The starting design is a 73-residue helical minibinder, and its target is an NlpC/P60 domain-containing protein. It has no confidently predicted position on that target. Every structure and outcome here is computed, with no binding measured in an experiment.

Target sequence: MRKITYLLLLLLTISACKSTKSTSSSSKKSPKTTTVSKINKTDAPESASIKNIIKTAEKYNGVRYKYGGTSKSGMDCSGLITTAYNSENIALPRTTGGLATTGDWVDVKEVQKGDLLFFATKKNSRHINHVGMVTESRPGYVEFIHASTSKGVMTSELSEKYWYFAFVQARRIL

Starting design: DFWGFMFEFFQNLDDDQIRRLSDADFARAFEDFVNSNPEVRRLSDRGKRRLYRYIRREYRDFRRFFYGDDDDQ

The two are predicted to dock like this:
Amino acid sequence: MRKITYLLLLLLTISACKSTKSTSSSSKKSPKTTTVSKINKTDAPESASIKNIIKTAEKYNGVRYKYGGTSKSGMDCSGLITTAYNSENIALPRTTGGLATTGDWVDVKEVQKGDLLFFATKKNSRHINHVGMVTESRPGYVEFIHASTSKGVMTSELSEKYWYFAFVQARRIL
Amino acid sequence: DFWGFMFEFFQNLDDDQIRRLSDADFARAFEDFVNSNPEVRRLSDRGKRRLYRYIRREYRDFRRFFYGDDDDQ
């Protein structure tokens, strides 16, 4: 009885990076399937839309972390992603969990600019609770932008042992 | 869980060490990890061997991704 109650309280406190469901779910209904299909038809590793999406995300470099944030007054991890993709009229789920099932799975060795990287940052959990977007990719080098809870919006490298061993999966929207 | 132990093991390594661990250095690093982590120490001998193989595989995949496969050991 107390263990179950304790777990419920823990879940409430852990959802900080995932953002609120109620805010994101009301605005992120459509066109994922169509957009994914269009992405799968292109053979270009990078498009003008991807460059603009990355450029939009980079405008938030240095912005402090804020649960539920989508602006320069504060940004959370999934808020950065949805804000960047909204700049190209691509509506995505607002939560990290919703993003983690969107688009196509990508092998980490095949990631490209604009792809999403998902992480589990709690020591004893494989649960995805963090997301970033690839800003640069070449053999042996992957760089991504994300809203870190401790440092705000920043770029990090997947070759850092913290990020590599926290990595769970990658997804491609476009 | 083994993922949590794997994560902690690699966080304790120096970035230069993680690039260049010989098989002997890796085994020594794992022994130090066992001695410094009470939850790992409480594993059975079979549990410790399974954890070692799991961490070893993860290290190989890491090296292949960033440094090529010339150290596939």
């Amino acid at each position: 009885m107390r263990k179950i109650t304790y777990l419920l309280l823990l879940l409430l406190t852990i959802s900080a990076c995932k953002s609120t469901k109620s805010t994101s779910s009301s605005s992120k209904k459509s066109p994922k399937t169509t957009t994914v299909s269009k992405i799968n038809k292109t053979d270009a590793p990078e498009s003008a839309s991807i460059k603009n999406i990355i450029k939009t995300a980079e405008k938030y470099n240095g912005v402090r972390y804020k649960y539920g944030g989508t602006s320069k007054s504060g940004m959370d991890c999934s808020g950065l992603i949805t804000t960047a993709y909204n700049s190209e009229n691509i509506a995505l789920p607002r939560t990290t969990g919703g993003l983690a099932t969107t688009g196509d799975w990508v092998d980490v060795k095949e990631v490209q600019k604009g792809d999403l990287l998902f992480f589990a940052t709690k020591k004893n959990s494989r649960h995805i609770n963090h997301v970033g977007m690839v800003t640069e990719s070449r053999p042996g080098y992957v760089e991504f932008i994300h809203a870190s809870t401790s440092k705000g919006v920043m770029t990090s490298e997947l070759s850092e042992k913290y990020w590599y061993f926290a990595f769970v999966q990658a997804r491609r929207i476009l | 869980d083994f993922w949590g132990f794997m994560f902690e093991f690699f966080q304790n390594l120096d970035d230069d060490q993680i690039r260049r661990l010989s098989d002997a250095d890796f085994a020594r690093a794992f022994e130090d990890f066992v001695n410094s982590n009470p939850e790992v120490r409480r594993l059975s001998d079979r549990g410790k061997r399974r954890l070692y193989r799991y961490i070893r595989r993860e290290y190989r995949d890491f090296r292949r991704f960033f440094y090529g496969d010339d150290d596939d050991q």

Each variant is built from, and compared with, the best design so far. Replacements are always in the binder.

What does p.Phe10Tyr do in the first helix?

Result: It is predicted to be beneficial and is kept. The binder now takes a defined position, with Tyr10 against the target's Phe165. Tyrosine retains the aromatic ring and adds a hydroxyl, though the contacts do not reveal why that helps.

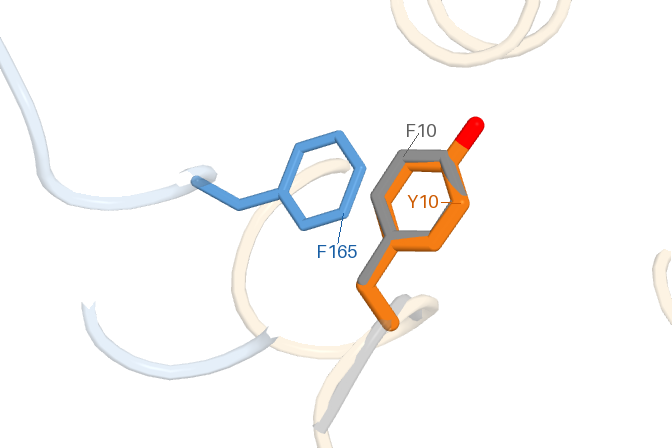
Replacement p.Phe10Tyr near target Phe165, with the old binder overlaid on the new pose; the old side chain is gray, the new one orange and target residues blue. Only one of the repeated predictions is pictured each time, with dashes for its possible hydrogen bonds; the text counts only contacts that most of the models share.

How does p.Phe62Gln fare in the fifth helix?

Result: The modelled interaction gets much weaker, so Phe62 stays. Its ring lies against target Ser159, Tyr164 and Phe165, and its backbone hydrogen-bonds to Tyr164. With glutamine, no reliable placement emerges, perhaps because a flexible amide covers this aromatic patch poorly.

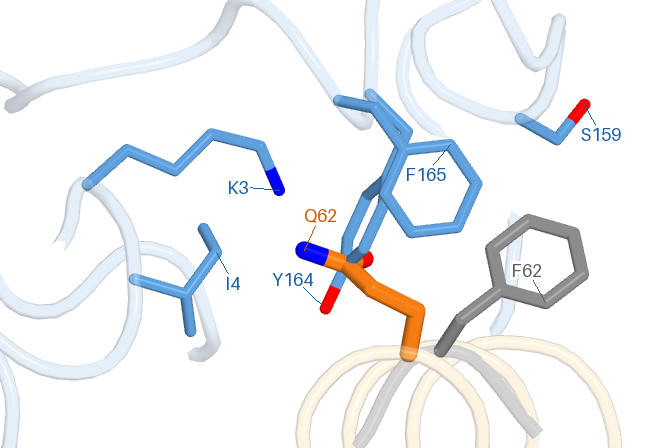
Replacement p.Phe62Gln overlaid on the earlier pose, near target Ser159, Tyr164 and Phe165.

What follows from p.Asp15Tyr in the second helix?

Result: The predicted effect is negative, and the variant is dropped. Asp15 forms a salt bridge with target Lys161. Tyrosine removes the charge and adds bulk, and the binder's position becomes uncertain.

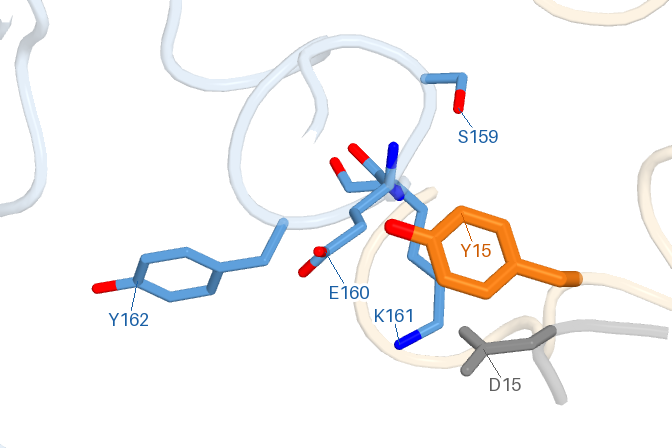
Replacement p.Asp15Tyr overlaid on the earlier pose, beside target Ser159 to Tyr162.

And p.Asp15Gln at the same position?

Result: This is predicted to strengthen binding greatly and is carried forward. In place of the salt bridge, Gln15 hydrogen-bonds to the backbone of target Ser159 and Lys161 and rests against Glu160. Binder Phe7 also gains contact with target Phe165. The charge is evidently dispensable, and a neutral amide may be more comfortable beside the acidic Glu160.

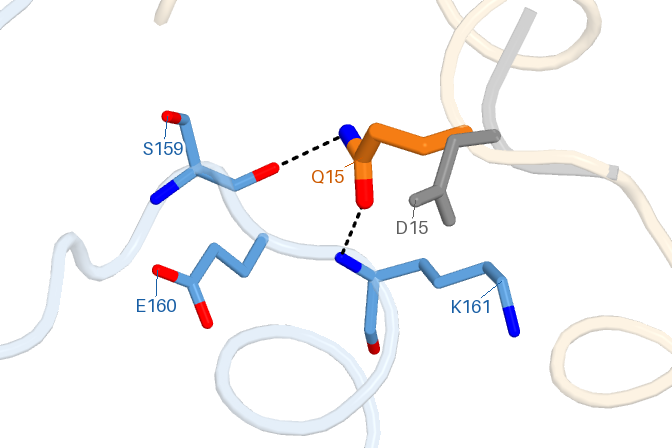
Replacement p.Asp15Gln beside target Ser159, Glu160 and Lys161.

How does the fifth helix respond to p.Phe62Tyr?

Result: Predicted binding weakens sharply, and Phe62 remains. Phenylalanine sits against target Ser159, Tyr164 and Phe165, whereas the tyrosine variant has no dependable pose. The added hydroxyl may be hard to accommodate in this version of the binder.

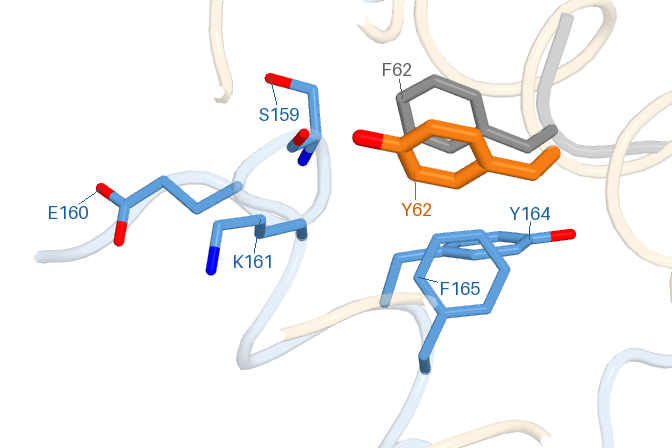
Replacement p.Phe62Tyr overlaid on the earlier pose, near target Ser159, Tyr164 and Phe165.

What about p.Phe66Tyr, one helical turn along?

Result: It is predicted to be strongly deleterious and is discarded. Phe66 nestles against target Gly140, Leu158, Ser159 and Tyr164, but with tyrosine the binder cannot be placed confidently. Burying a hydroxyl without a hydrogen-bond partner is costly, which could apply here.

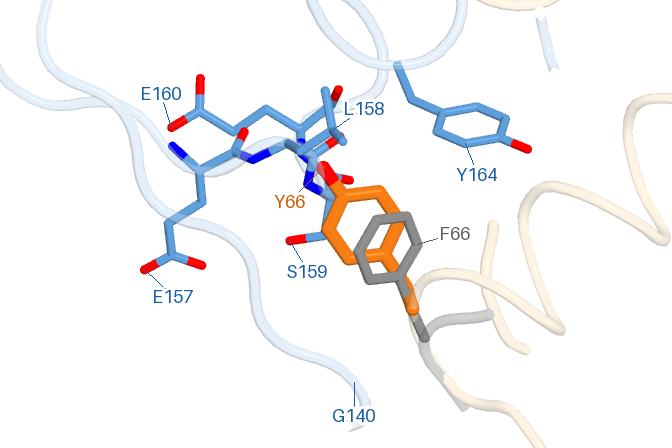
Replacement p.Phe66Tyr overlaid on the earlier pose, near target Gly140, Leu158, Ser159 and Tyr164.

What happens when p.Tyr10Phe restores the original residue?

Result: The predicted effect is strongly negative, so Tyr10 stays. Either ring touches target Phe165, but the binder shifts with phenylalanine. The hydroxyl seems to matter for a reason the contacts leave open.

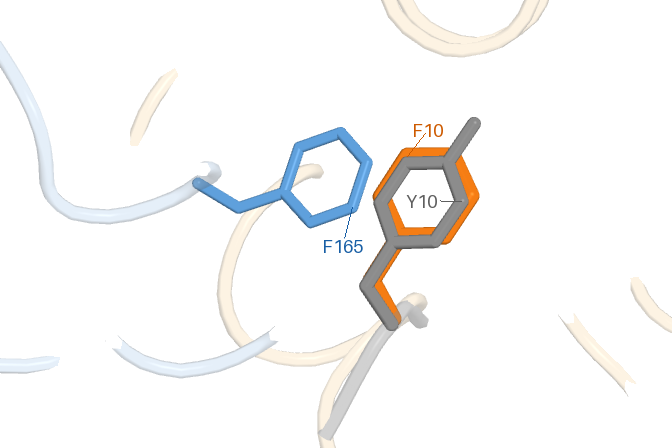
Replacement p.Tyr10Phe beside target Phe165.

What is the effect of p.Gln15His?

Result: The modelled interaction becomes far weaker, and Gln15 is retained. Histidine leaves the pose unresolved. It can form hydrogen bonds, but its rigid ring probably cannot match glutamine's reach to the backbone of target Ser159 and Lys161.

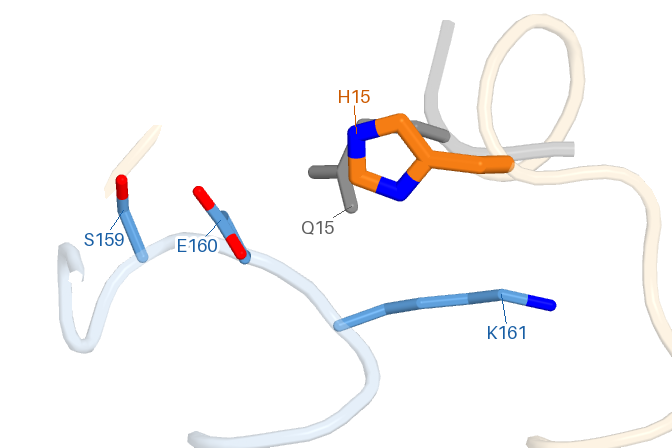
Replacement p.Gln15His beside target Ser159, Glu160 and Lys161.

What does reversing a charge with p.Glu58Arg do in the fifth helix?

Result: The modelled interaction gets stronger, and this becomes the best design so far. Glu58 makes a salt bridge with target Arg2, whereas Arg58 hydrogen-bonds to the backbone of target Tyr164 and lies against Phe165. Arginine's long chain and hydrogen-donating tip plausibly suit this double role. Elsewhere, binder Ile18 meets target Lys161, and binder Phe65 meets target Val142.

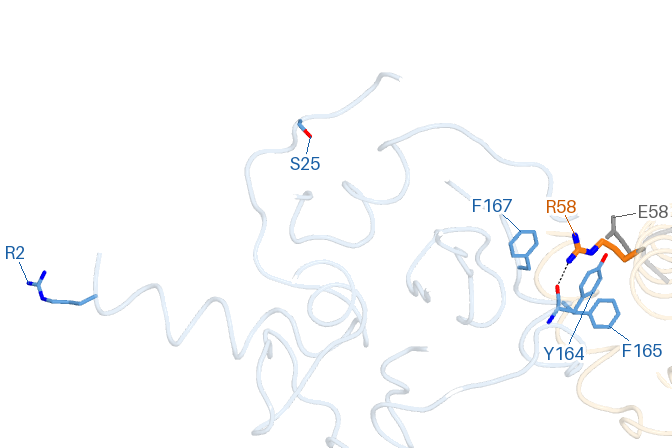
Replacement p.Glu58Arg with target Arg2, Tyr164, Phe165 and Phe167.

How does p.Gly4Tyr + p.Phe62Tyr perform, altering the first and fifth helices together?

Result: The pair is predicted to be beneficial, and both are kept. Gly4 only grazes target Asn124, while Tyr4 lies against target Lys122 and Lys123, whose long carbon chains offer a surface for a ring. Tyr62 preserves phenylalanine's contacts and adds a hydrogen bond to the backbone of target Ser159. Binder Trp3 loses its bond to the backbone of target Ser125. Neither replacement can take the credit separately: Tyr62 alone is strongly unfavorable in the earlier design with Glu58, so its effect may depend on the rest of the binder.

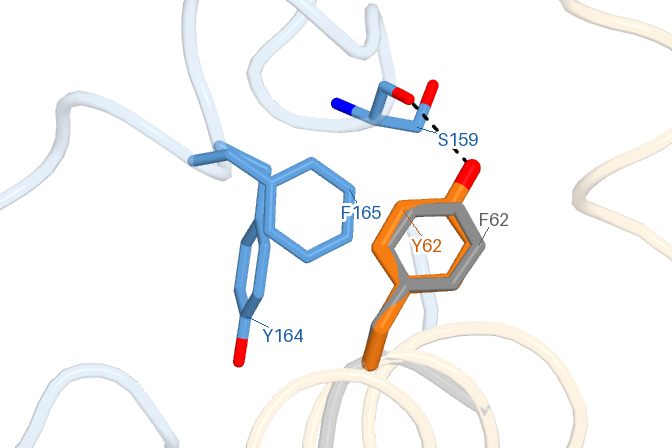
Replacement p.Phe62Tyr beside target Ser159, Tyr164 and Phe165.

What comes of p.Arg58Gly?

Result: It is predicted to weaken binding greatly, so Arg58 stays. Glycine has no side chain to reach target Tyr164 or Phe165, and the binder loses its defined position. Glycine may also loosen the helix.

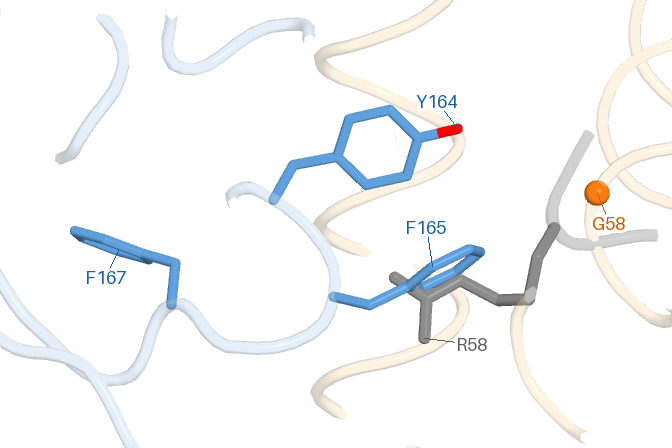
Replacement p.Arg58Gly near target Tyr164, Phe165 and Phe167.

What does p.Leu13Tyr do in the loop after the first helix?

Result: The predicted effect is negative, and Leu13 is retained. Both residues hydrogen-bond to target Lys161 through their own backbone, so the ring adds no contact. Nearby binder Gln11 loses its hydrogen bonds with Lys161, suggesting that the larger side chain disturbs the local geometry.

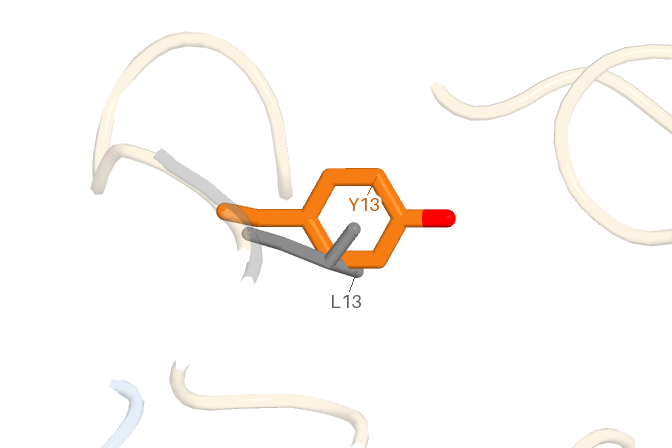
Replacement p.Leu13Tyr with the old binder overlaid on the new pose and no target residue close enough to draw.

How does p.Phe66Asn compare?

Result: A much weaker interaction is predicted, and Phe66 stays. The ring's fit against target Gly140, Leu158, Ser159 and Tyr164 gives way to an uncertain pose. Together with the tyrosine variant, this suggests a site that prefers a wholly nonpolar side chain.

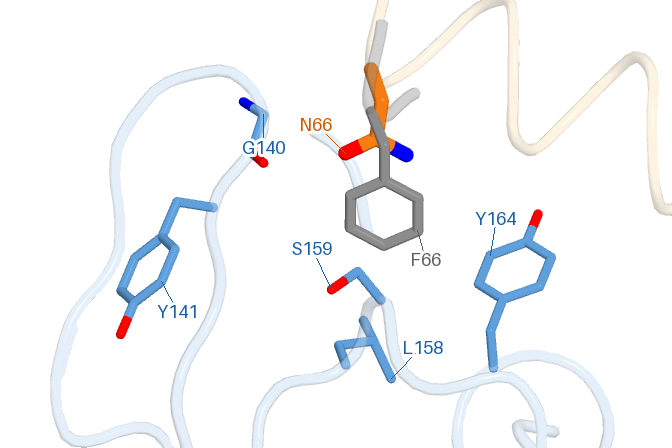
Replacement p.Phe66Asn overlaid on the earlier pose, near target Gly140, Leu158, Ser159 and Tyr164.

What changes with p.Tyr10Arg?

Result: It is predicted to be highly deleterious and is not kept. Arg10 still touches target Phe165, adds Tyr162 and bonds through its backbone to Lys161, but the binder moves. Despite gains elsewhere, binder Trp3 loses target Val168, binder Tyr4 loses target Lys122, and binder Gln11 loses a hydrogen bond to Lys161. The new contacts apparently do not compensate for the displacement.

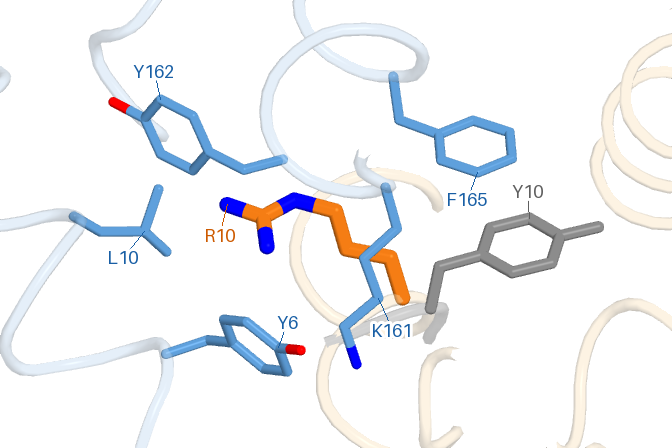
Replacement p.Tyr10Arg near target Lys161, Tyr162 and Phe165, with the old binder overlaid on the new pose.

How does the first helix take p.Trp3Tyr?

Result: The modelled interaction weakens greatly, so Trp3 remains. Tryptophan spans target Ala120, Ser125, Arg126, Ala166, Phe167 and Val168. Tyrosine hydrogen-bonds to the backbone of Ala120 and Ala166 but no longer packs along Ala166 to Val168. Binder Tyr4 and Gln11 lose contacts too. The broad double ring seems more valuable than the added bonds.

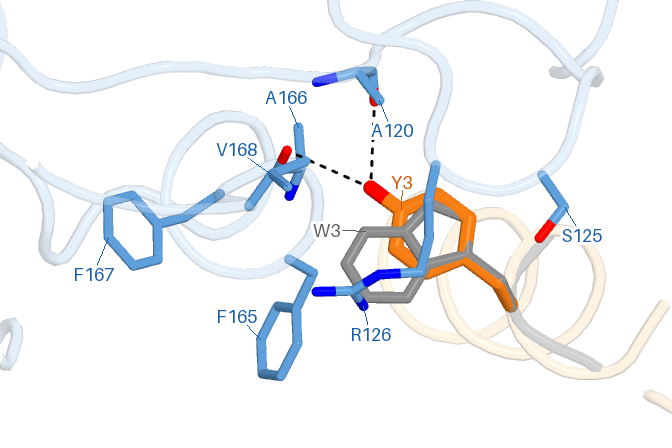
Replacement p.Trp3Tyr among target Ala120, Ser125, Arg126 and Phe165 to Val168, with the old binder overlaid on the new pose.

What does p.Arg58Leu + p.Asp61Asn do in the fifth helix?

Result: The predicted effect is strongly negative, and neither is kept. Leu58 merely brushes target Tyr164 and Phe165, with no side-chain donor for arginine's hydrogen bond. Binder position 61 hardly reaches Tyr164 either way. Contacts also rearrange elsewhere, with binder Ile18 leaving target Lys161. Losing arginine is a plausible cause, though the pair does not isolate it.

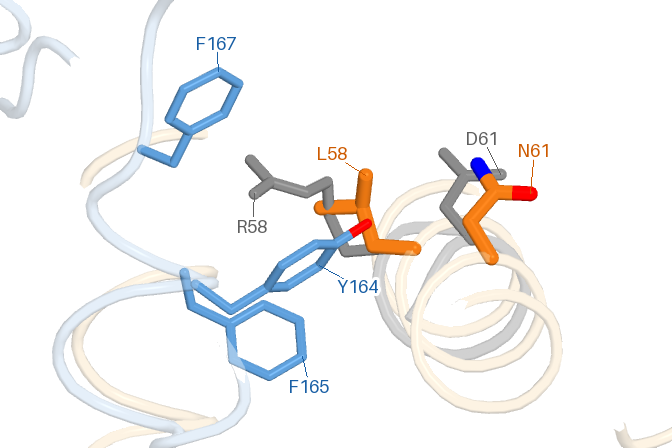
Replacements p.Arg58Leu + p.Asp61Asn near target Tyr164, Phe165 and Phe167.

What about p.Asp1Glu + p.Arg58Asn?

Result: Together they are predicted to weaken binding greatly and are dropped. Asp1, at the binder's N-terminus, hydrogen-bonds to the backbone of target Asn124 and Ser125, while Arg58 holds target Tyr164 and Phe165. The variant has no reliable pose. Lengthening one side chain or shortening the other could each misplace a hydrogen bond.

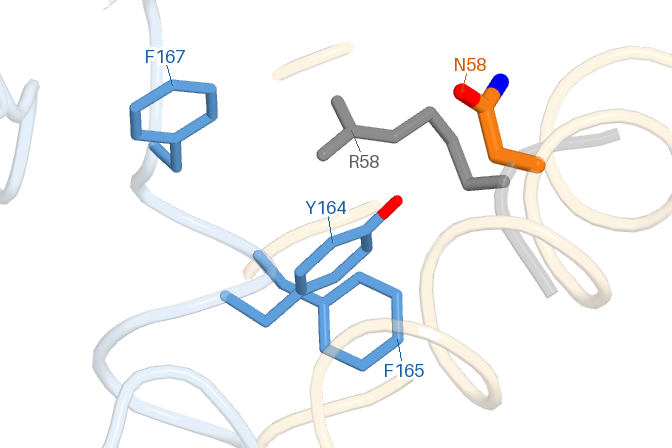
Replacement p.Arg58Asn near target Tyr164, Phe165 and Phe167, with the variant overlaid on the earlier pose.

What does p.Met6Phe bring to the first helix?

Result: It is predicted to be strongly deleterious, so Met6 stays. Both side chains touch target Phe165, but their neighbors rearrange. Binder Phe7 trades target Tyr162 for Thr121 and Lys122, and binder Tyr4 loses Lys122. Binder Trp3 loses target Val168 while gaining a bond to the Ser125 backbone. Flexible methionine may fit where a rigid ring crowds the interface.

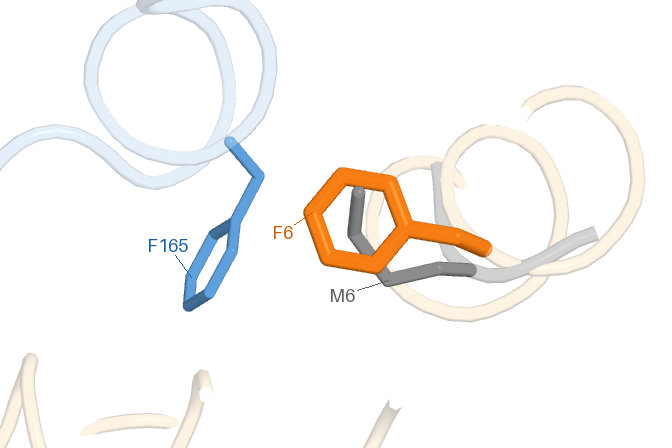
Replacement p.Met6Phe beside target Phe165, with the old binder overlaid on the new pose.

The best design overall carries p.Gly4Tyr + p.Phe10Tyr + p.Asp15Gln + p.Glu58Arg + p.Phe62Tyr. It has a confidently modelled interface and is predicted to bind far better than the start.

Final design: DFWYFMFEFYQNLDQDQIRRLSDADFARAFEDFVNSNPEVRRLSDRGKRRLYRYIRRRYRDYRRFFYGDDDDQ

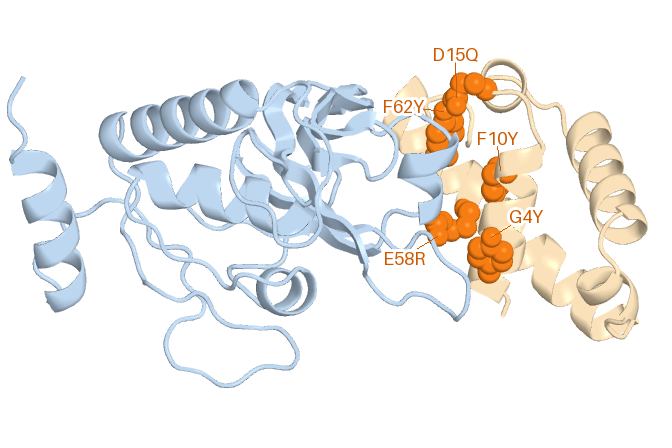
The final complex, with the target pale blue, the binder pale orange and side chains that differ from the start as orange spheres.

For this target, the predictions favor surrounding its helical Tyr162, Tyr164 and Phe165 with binder Met6, Phe7, Tyr10, Arg58 and Tyr62. On one flank they favor a broad tryptophan at binder position 3, and on the other a nonpolar phenylalanine at 66. Exposed target backbone suits long hydrogen-bonding side chains: binder Gln15 for Ser159 and Lys161, and binder Arg58 for Tyr164. Binder Tyr4 and Tyr62 are supported only as a pair, while Asp1, Gln11, Ile18 and Phe65 make contacts whose individual value is untested.

The predictions disfavor new rings at binder positions 6, 13 and 15, a smaller ring at 3, phenylalanine or arginine at 10, shorter side chains at 58, glutamine at 62 and polar groups at 66. A new contact that comes at the cost of its neighbors' contacts often accompanies weaker predicted binding.